Q: The target is the bacillithiol system redox-active protein YtxJ from Flavobacteriaceae: MGLFDDLFGKNDNLKSNSSLNWNYLEETDLNQIDETSFKKPVVLFKHSTRCIISKMALKEFEKQHSISSDKMDLYLLDLLNHRHISNEIAERYAVTHQSPQILVISEGKCIYHNSHDGINANHLKAFV

The starting 68-residue minibinder is: GDEEIKKVIEKLMGDPKAWRIMKRIMRRIAERNGIKLDDDAAIYDFAYQYLKKNGDISDDDYLDIDFQ

Modelled complex:
Amino acid sequence: MGLFDDLFGKNDNLKSNSSLNWNYLEETDLNQIDETSFKKPVVLFKHSTRCIISKMALKEFEKQHSISSDKMDLYLLDLLNHRHISNEIAERYAVTHQSPQILVISEGKCIYHNSHDGINANHLKAFV
Amino acid sequence: GDEEIKKVIEKLMGDPKAWRIMKRIMRRIAERNGIKLDDDAAIYDFAYQYLKKNGDISDDDYLDIDFQ
């Protein structure tokens, strides 16, 4: 193969997302998200499972994310099945819905958000 | 397969907003690995190899960004 196989070879053999402890937003309870956010930052990742940009953003985020679950909670929102939760997030935190999108919630407020190619797991290190 | 990957990239190239986002993502990945992507042809080739290795593409996947 070539240089590209060397760059991506480990990803093929390690196509597991098990290094991250995703919580899944499948029922609306943003009060609990806010409550948790007083103890440690909570990350909400809005993901569209059939969108190629969203798939790439999530995959790259998972490869680069290194923050312990003791210091930060991660929540994944499936936009195809739970779009109403995304609308509630947008209203509560005053952040216009986008896809893919990441929000960091602390002390009941969104203190950071980014979307699309702006999603970068290394930026989250600033919040721990 | 190879034909599905090409169709997906060409679909992205036909959507200016999606293509700009794809190019930025590919450049960031390439730069992390010391590779400079100077033009669309280089980006196409890199994106092709990236999608081939990561294997998670269907030709019915959509480009749905910025909505709703």
């Amino acid at each position: 193969m070539g240089l590209f196989d060397d760059l991506f070879g480990k990803n093929d053999n390690l196509k597991s997302n098990s290094s991250l402890n995703w919580n899944y937003l499948e029922e609306t309870d943003l009060n609990q998200i806010d409550e948790t956010s007083f103890k440690k930052p909570v990350v909400l990742f809005k993901h569209s499972t059939r969108c190629i940009i969203s798939k790439m953003a999530l995959k790259e985020f998972e490869k680069q994310h290194s923050i312990s679950s003791d210091k930060m909670d991660l929540y994944l929102l499936d936009l195809l099945n739970h779009r109403h939760i995304s609308n509630e997030i947008a209203e509560r935190y005053a952040v216009t819905h986008q896809s893919p999108q990441i929000l960091v919630i602390s002390e009941g407020k969104c203190i950071y958000h980014n979307s699309h190619d702006g999603i970068n797991a290394n930026h989250l290190k600033a919040f721990v | 397969g190879d034909e599905e990957i090409k169709k997906v990239i060409e679909k992205l190239m036909g959507d200016p907003k999606a293509w700009r986002i794809m190019k930025r993502i590919m450049r960031r990945i390439a730069e992390r690995n010391g590779i400079k992507l100077d033009d669309d042809a280089a980006i196409y080739d890199f994106a092709y190899q990236y999608l081939k290795k990561n294997g998670d593409i269907s030709d019915d996947d959509y480009l749905d960004i910025d909505f709703q």

Where do they meet?

A: Binder helices 2 and 3 cover a hydrophobic patch around target Phe4, Phe8, Ile53 and Met56, flanked by target Glu60 and Asp117. The binder's tail runs past target Arg50, Ile52 and Lys55. All structures and binding changes here are computed, with none confirmed by measurement.

Q: With the starting design as the reference, does the mutant Arg28→Met, Arg32→Ala, Asp61→Leu weaken or strengthen association?

A: It is predicted to weaken it. The binder loses Arg28's hydrogen bonds to the backbone of target Asp117 and Ile119, Arg32's salt bridge to target Glu60, and Asp61's to target Arg50 and Lys55. The nonpolar replacements offer little in return, though no single loss can be blamed.

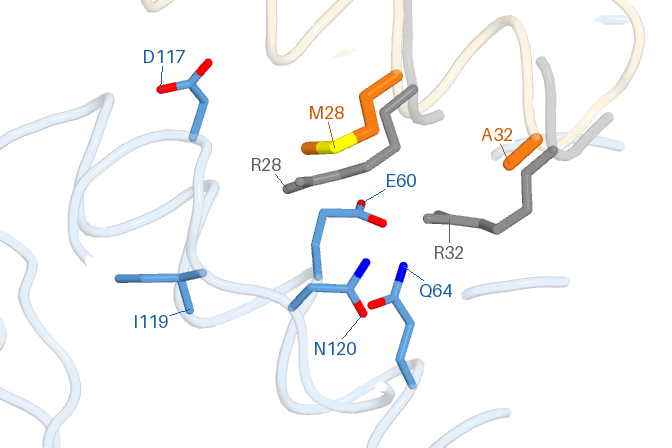
Arg28→Met and Arg32→Ala near target Glu60, Asp117 and Ile119, with old side chains gray, new ones orange and target residues blue. Dashes in these pictures mark polar contacts in a single prediction; the description keeps to bonds found in a majority of the models.

Q: Does Val8→Tyr, in helix 1, favour binding?

A: It disfavours predicted binding. Tyrosine keeps valine's contact with target Ile52 and adds a hydrogen bond to its backbone, but binder Tyr62 loses its own bond there. The larger ring may disturb the tail.

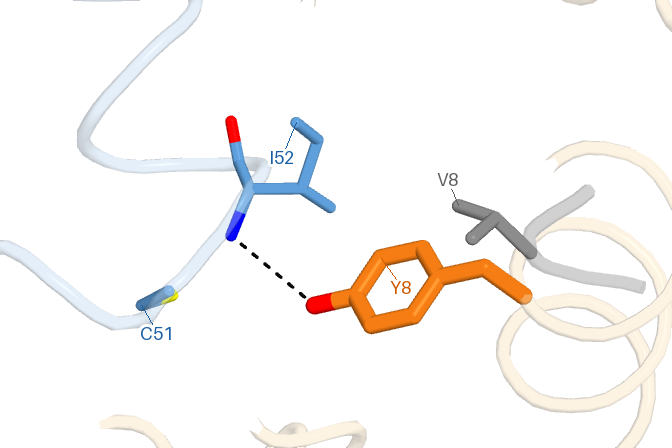
Val8→Tyr beside target Cys51 and Ile52.

Q: Do Ile21→Leu, Asp60→Glu and Gln68→Glu strengthen or weaken the complex?

A: They weaken the modelled complex. Leu21 keeps the same partners, target Ile53, His116 and Asp117. In the tail, position 60 trades its salt bridge with target Arg50 for a backbone hydrogen bond, and position 68 loses its bond to target Arg83, so the cost may lie there.

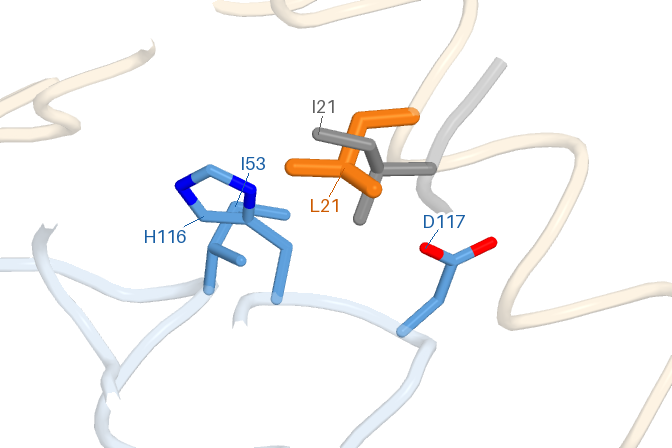
Ile21→Leu with target Ile53, His116 and Asp117.

Q: Is Ile21→Val an improvement?

A: No; predicted binding is neither better nor worse. Valine reaches the same three target residues from helix 2, suggesting that isoleucine's extra carbon is dispensable.

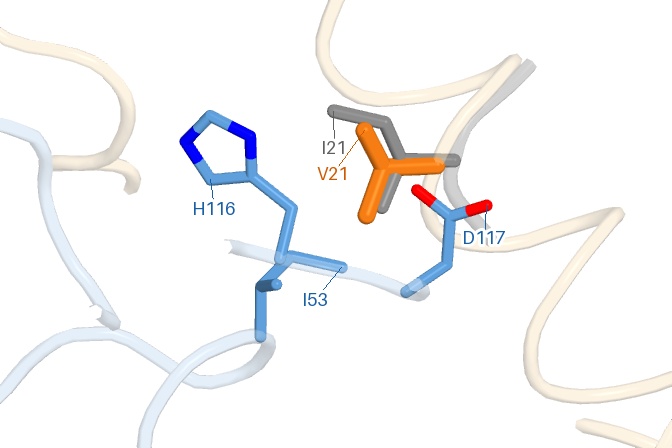
Ile21→Val with target Ile53, His116 and Asp117.

Q: What do Gln49→Lys, Asn54→Gly and Asp56→Asn do to association?

A: They are predicted to weaken it greatly. The original residues touch target Phe4, Lys59 and Lys55, respectively, but the mutant cannot be placed reliably. Glycine may loosen helix 3, and the more positive charge may suit those lysines poorly.

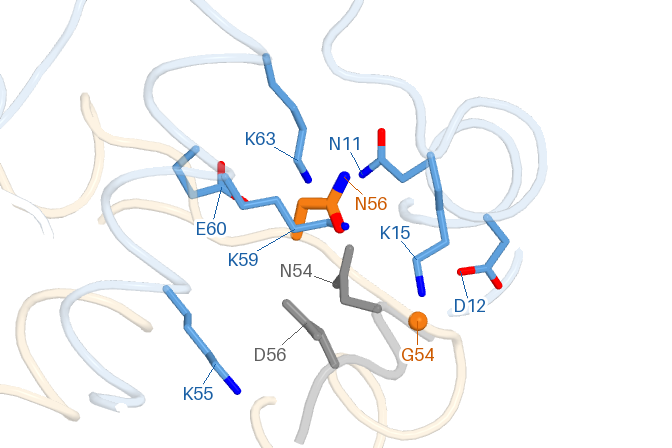
Asp56→Asn and Asn54→Gly, overlaid on the reference pose, near target Lys55 and Lys59.

Q: Does Arg28→Lys favour or disfavour binding?

A: Neither, in the prediction. Lysine gives up the bond to target Ile119, keeps the one to the backbone of target Asp117 and adds a salt bridge with that aspartate. Either positive side chain seems to serve.

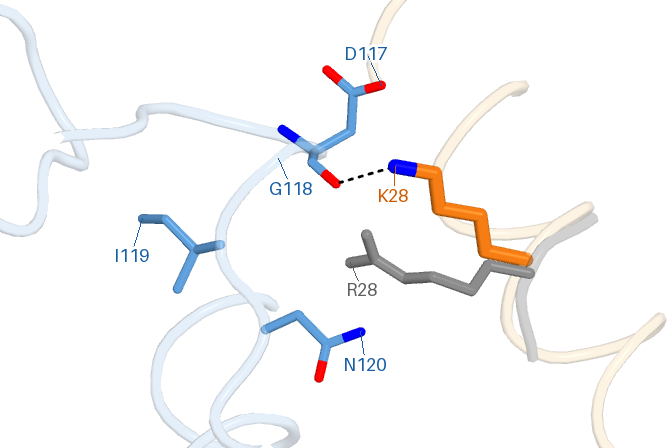
Arg28→Lys near target Asp117 and Ile119.

Q: How does the complex fare with Phe46→Asn, Gln49→Phe and Gly55→Asp?

A: It is computed to be weaker. Binder Asp55 gains a salt bridge to target Lys59, but Asn46 loses target Phe8, and position 49 moves from target Phe4 to Asp5. Poorer hydrophobic cover by helix 3 plausibly outweighs the gain.

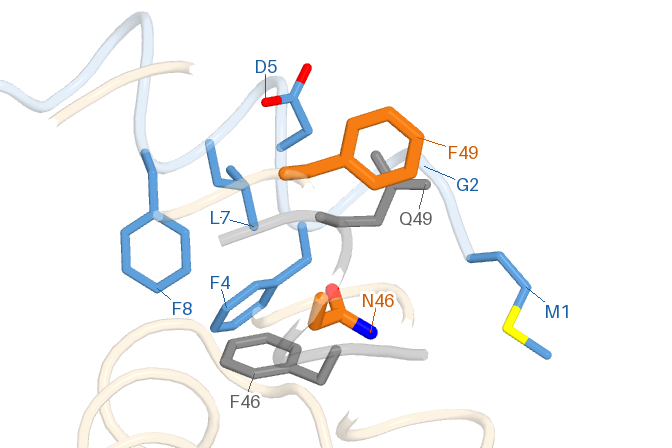
Phe46→Asn and Gln49→Phe near target Phe4, Asp5 and Phe8.

Q: Does Ile29→Val improve binding?

A: Yes, a predicted improvement, and this mutant becomes the reference. The smaller helix 2 residue keeps target Glu60 and loses Phe8, while binder Phe46 gains target Leu7. The helices may settle better, but the contacts give no clear explanation.

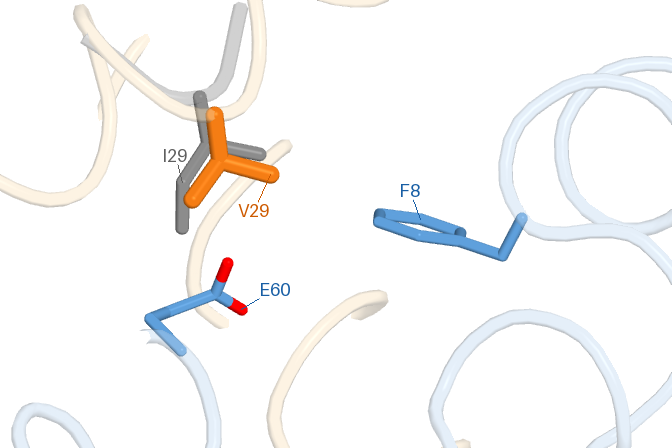
Ile29→Val with target Phe8 and Glu60.

Q: Do Met22→Lys, Arg28→Lys and Arg32→Gln weaken or strengthen association?

A: They weaken it sharply in the prediction, leaving no trustworthy pose. Lys28 was tolerated alone, so suspicion falls on putting a charge where Met22 meets target Ile53 and Met56, or removing Arg32's salt bridge to target Glu60.

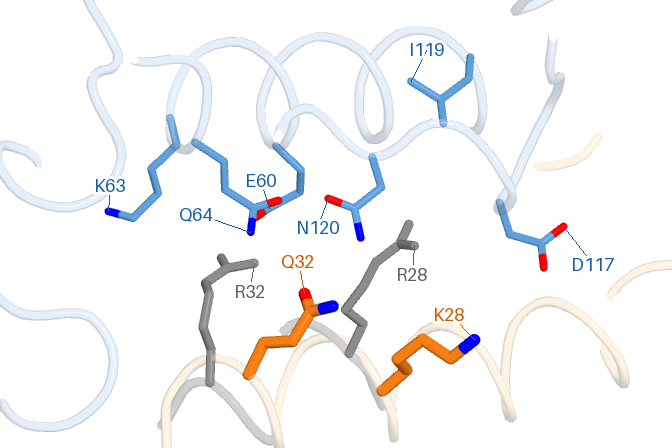
Arg32→Gln and Arg28→Lys, overlaid on the reference pose, near target Glu60 and Asp117.

Q: Is Gly55→Phe, just past helix 3, favourable or unfavourable?

A: Favourable for predicted binding, and it joins the reference. Glycine makes no lasting contact, whereas the ring lies against target Ile52, Met56, Lys55 and Lys59. Burying that surface, probably including the lysines' carbon chains, seems to outweigh two backbone hydrogen bonds lost nearby.

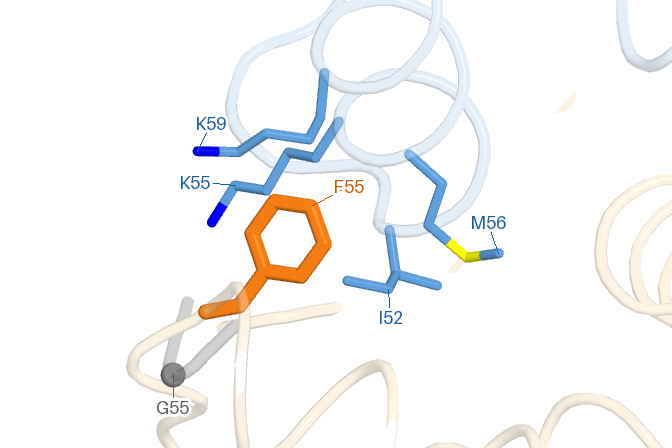
Gly55→Phe among target Ile52, Lys55, Met56 and Lys59.

Q: Does Tyr50→Gln strengthen or weaken the complex?

A: It weakens the modelled complex. From helix 3, tyrosine contacts target Phe8 and Met56 and hydrogen-bonds to target Glu60. Glutamine touches only target Leu7 and Phe8, apparently unable to replace a ring tipped with a hydroxyl.

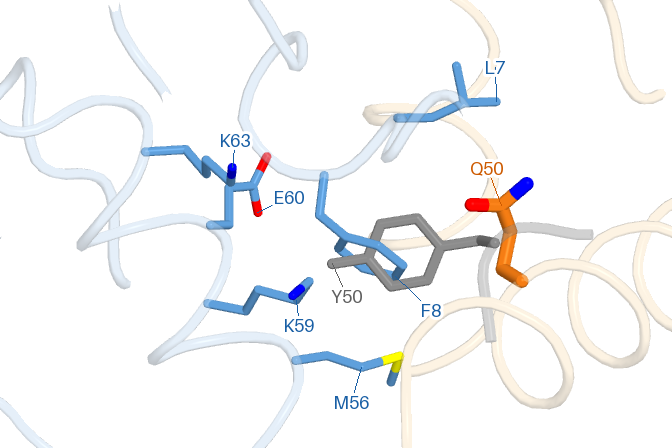
Tyr50→Gln near target Phe8, Met56 and Glu60.

Q: Is the mutant Ile21→Gly, Asn54→Glu, Asp64→Phe an improvement?

A: No, a predicted regression. Glu54 turns a hydrogen bond with target Lys63 into salt bridges with Lys59 and Lys63, and position 64 shifts from target Cys51 to Arg50. Gly21, however, only grazes target Ile53 and Asp117. That lost packing is a likely cost, though it is not isolated.

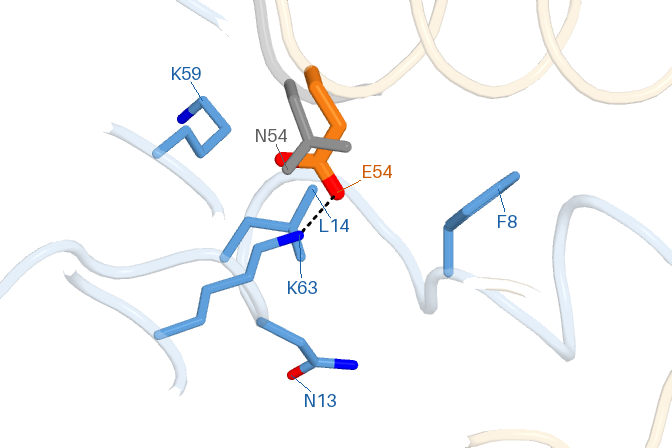
Asn54→Glu near target Lys59 and Lys63.

Q: Does Phe55→His weaken or strengthen association?

A: It is predicted to weaken it. Histidine keeps target Lys55, Met56 and Lys59 but misses Ile52, suggesting that this spot prefers a larger, less polar ring.

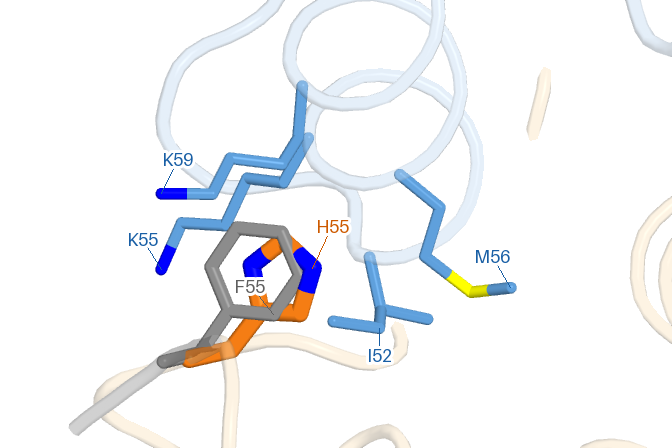
Phe55→His among target Ile52, Lys55, Met56 and Lys59.

Q: Do Asp61→Met, Tyr62→Glu and Leu63→Val, in the tail, favour binding?

A: They favour predicted binding, and all three enter the reference. Met61 exchanges a salt bridge to target Lys55 for packing against target Arg50, Cys51, Ile52 and Lys55. Glu62 keeps the backbone pairing with target Arg50, extends it to Ile52 and adds a salt bridge to Arg50. Val63, like the leucine, makes little contact. The tail seems better seated, but the credit belongs to the set.

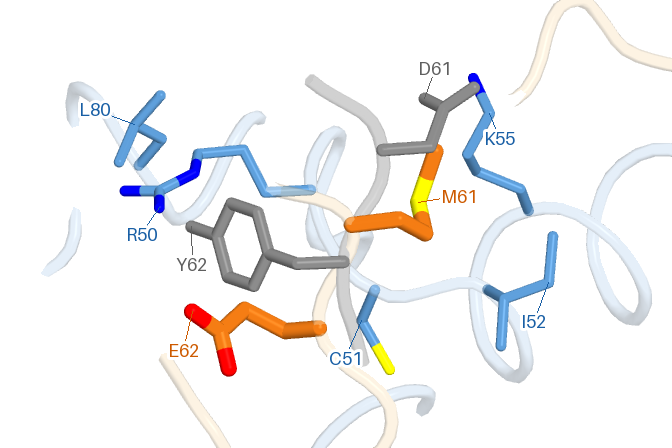
Asp61→Met and Tyr62→Glu near target Arg50, Cys51, Ile52 and Lys55.

Q: Does Asn33→Lys strengthen or weaken the complex?

A: Neither, as modelled, so the reference stands. Asparagine's contact with target Leu7 disappears and lysine finds no steady partner, suggesting that this end of helix 2 contributes little.

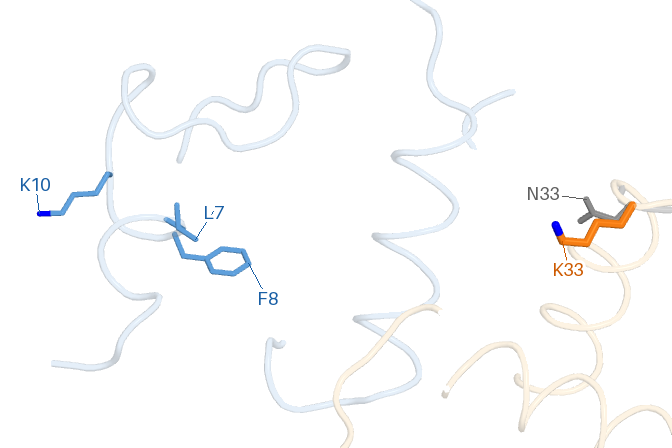
Asn33→Lys near target Leu7, Phe8 and Lys10.

Q: Do Phe46→Leu, Leu51→Phe and Phe55→Asp improve binding?

A: No, the prediction is a regression. Leu46 retains target Phe4 and Phe8, and Phe51 retains target Ile52 and Met56. Binder Asp55 holds none of the ring's contacts, making it the likeliest cause, in line with the histidine result.

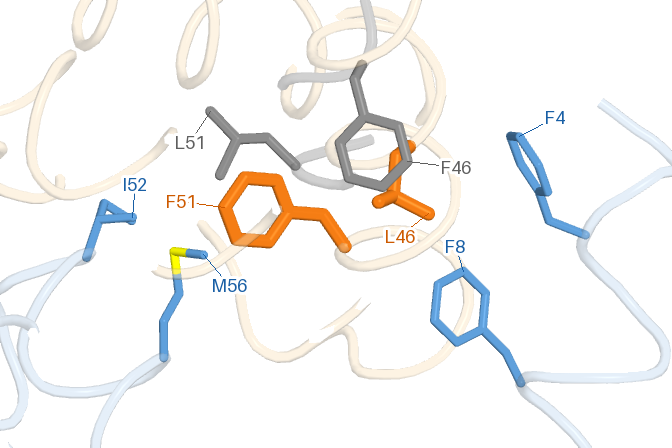
Phe46→Leu and Leu51→Phe with target Phe4, Phe8, Ile52 and Met56.

Q: What happens to association with Phe46→Ile, Asn54→Ile and Glu62→Asp?

A: It is predicted to weaken. Ile46 adds target Leu7 to Phe4 and Phe8, and Ile54 still touches target Lys59. Asp62 keeps the salt bridge to target Arg50 but loses the backbone pairing. The binder also shifts, its Met22 leaving target Ile53 and its Met26 leaving target Met56, so the cause is hard to assign.

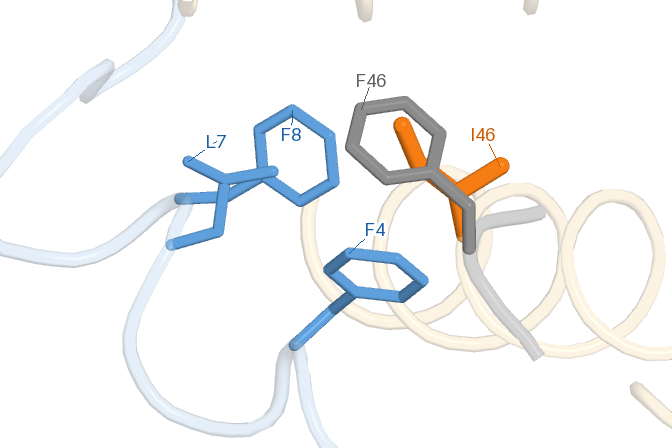
Phe46→Ile near target Phe4, Leu7 and Phe8, with the reference overlaid on the new pose.

Q: Which design is best overall?

A: The one carrying Ile29→Val, Gly55→Phe, Asp61→Met, Tyr62→Glu and Leu63→Val, predicted to bind far better than the start: GDEEIKKVIEKLMGDPKAWRIMKRIMRRVAERNGIKLDDDAAIYDFAYQYLKKNFDISDDMEVDIDFQ

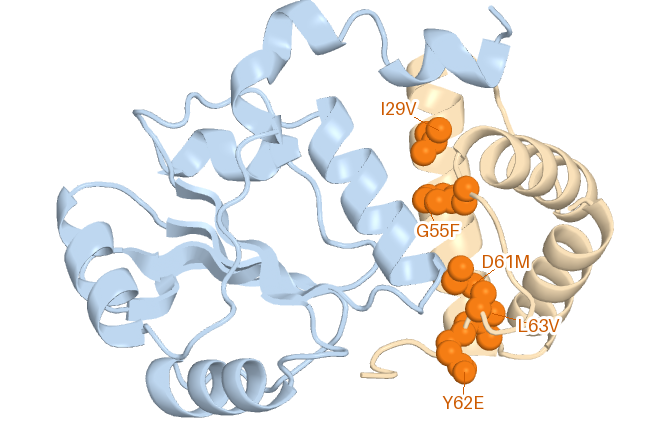
The final complex, with the target pale blue, the binder pale orange and substituted side chains as orange spheres.

Q: What does this target want from a binder?

A: The predictions favour hydrophobic cover of target Ile52, Ile53 and Met56, with binder Phe55, Met22 and isoleucine or valine at 21. Binder Tyr50 bridges that patch to target Glu60, with Phe46 against target Phe4 and Phe8, and valine preferred to isoleucine at 29.

At the edges, they favour a positive residue at binder position 28 for target Asp117, and keeping Arg32 for target Glu60. The tail does best with Met61, Glu62 and Val63 together, its backbone paired with target Arg50 and Ile52.

They disfavour tyrosine at binder position 8, glutamine at 50 and histidine at 55. Evidence from combined substitutions also warns against glycine at 21 or 54, charge at 22 or 55, and asparagine at 46. In these models, a new salt bridge does not rescue a mutant that gives up hydrophobic packing.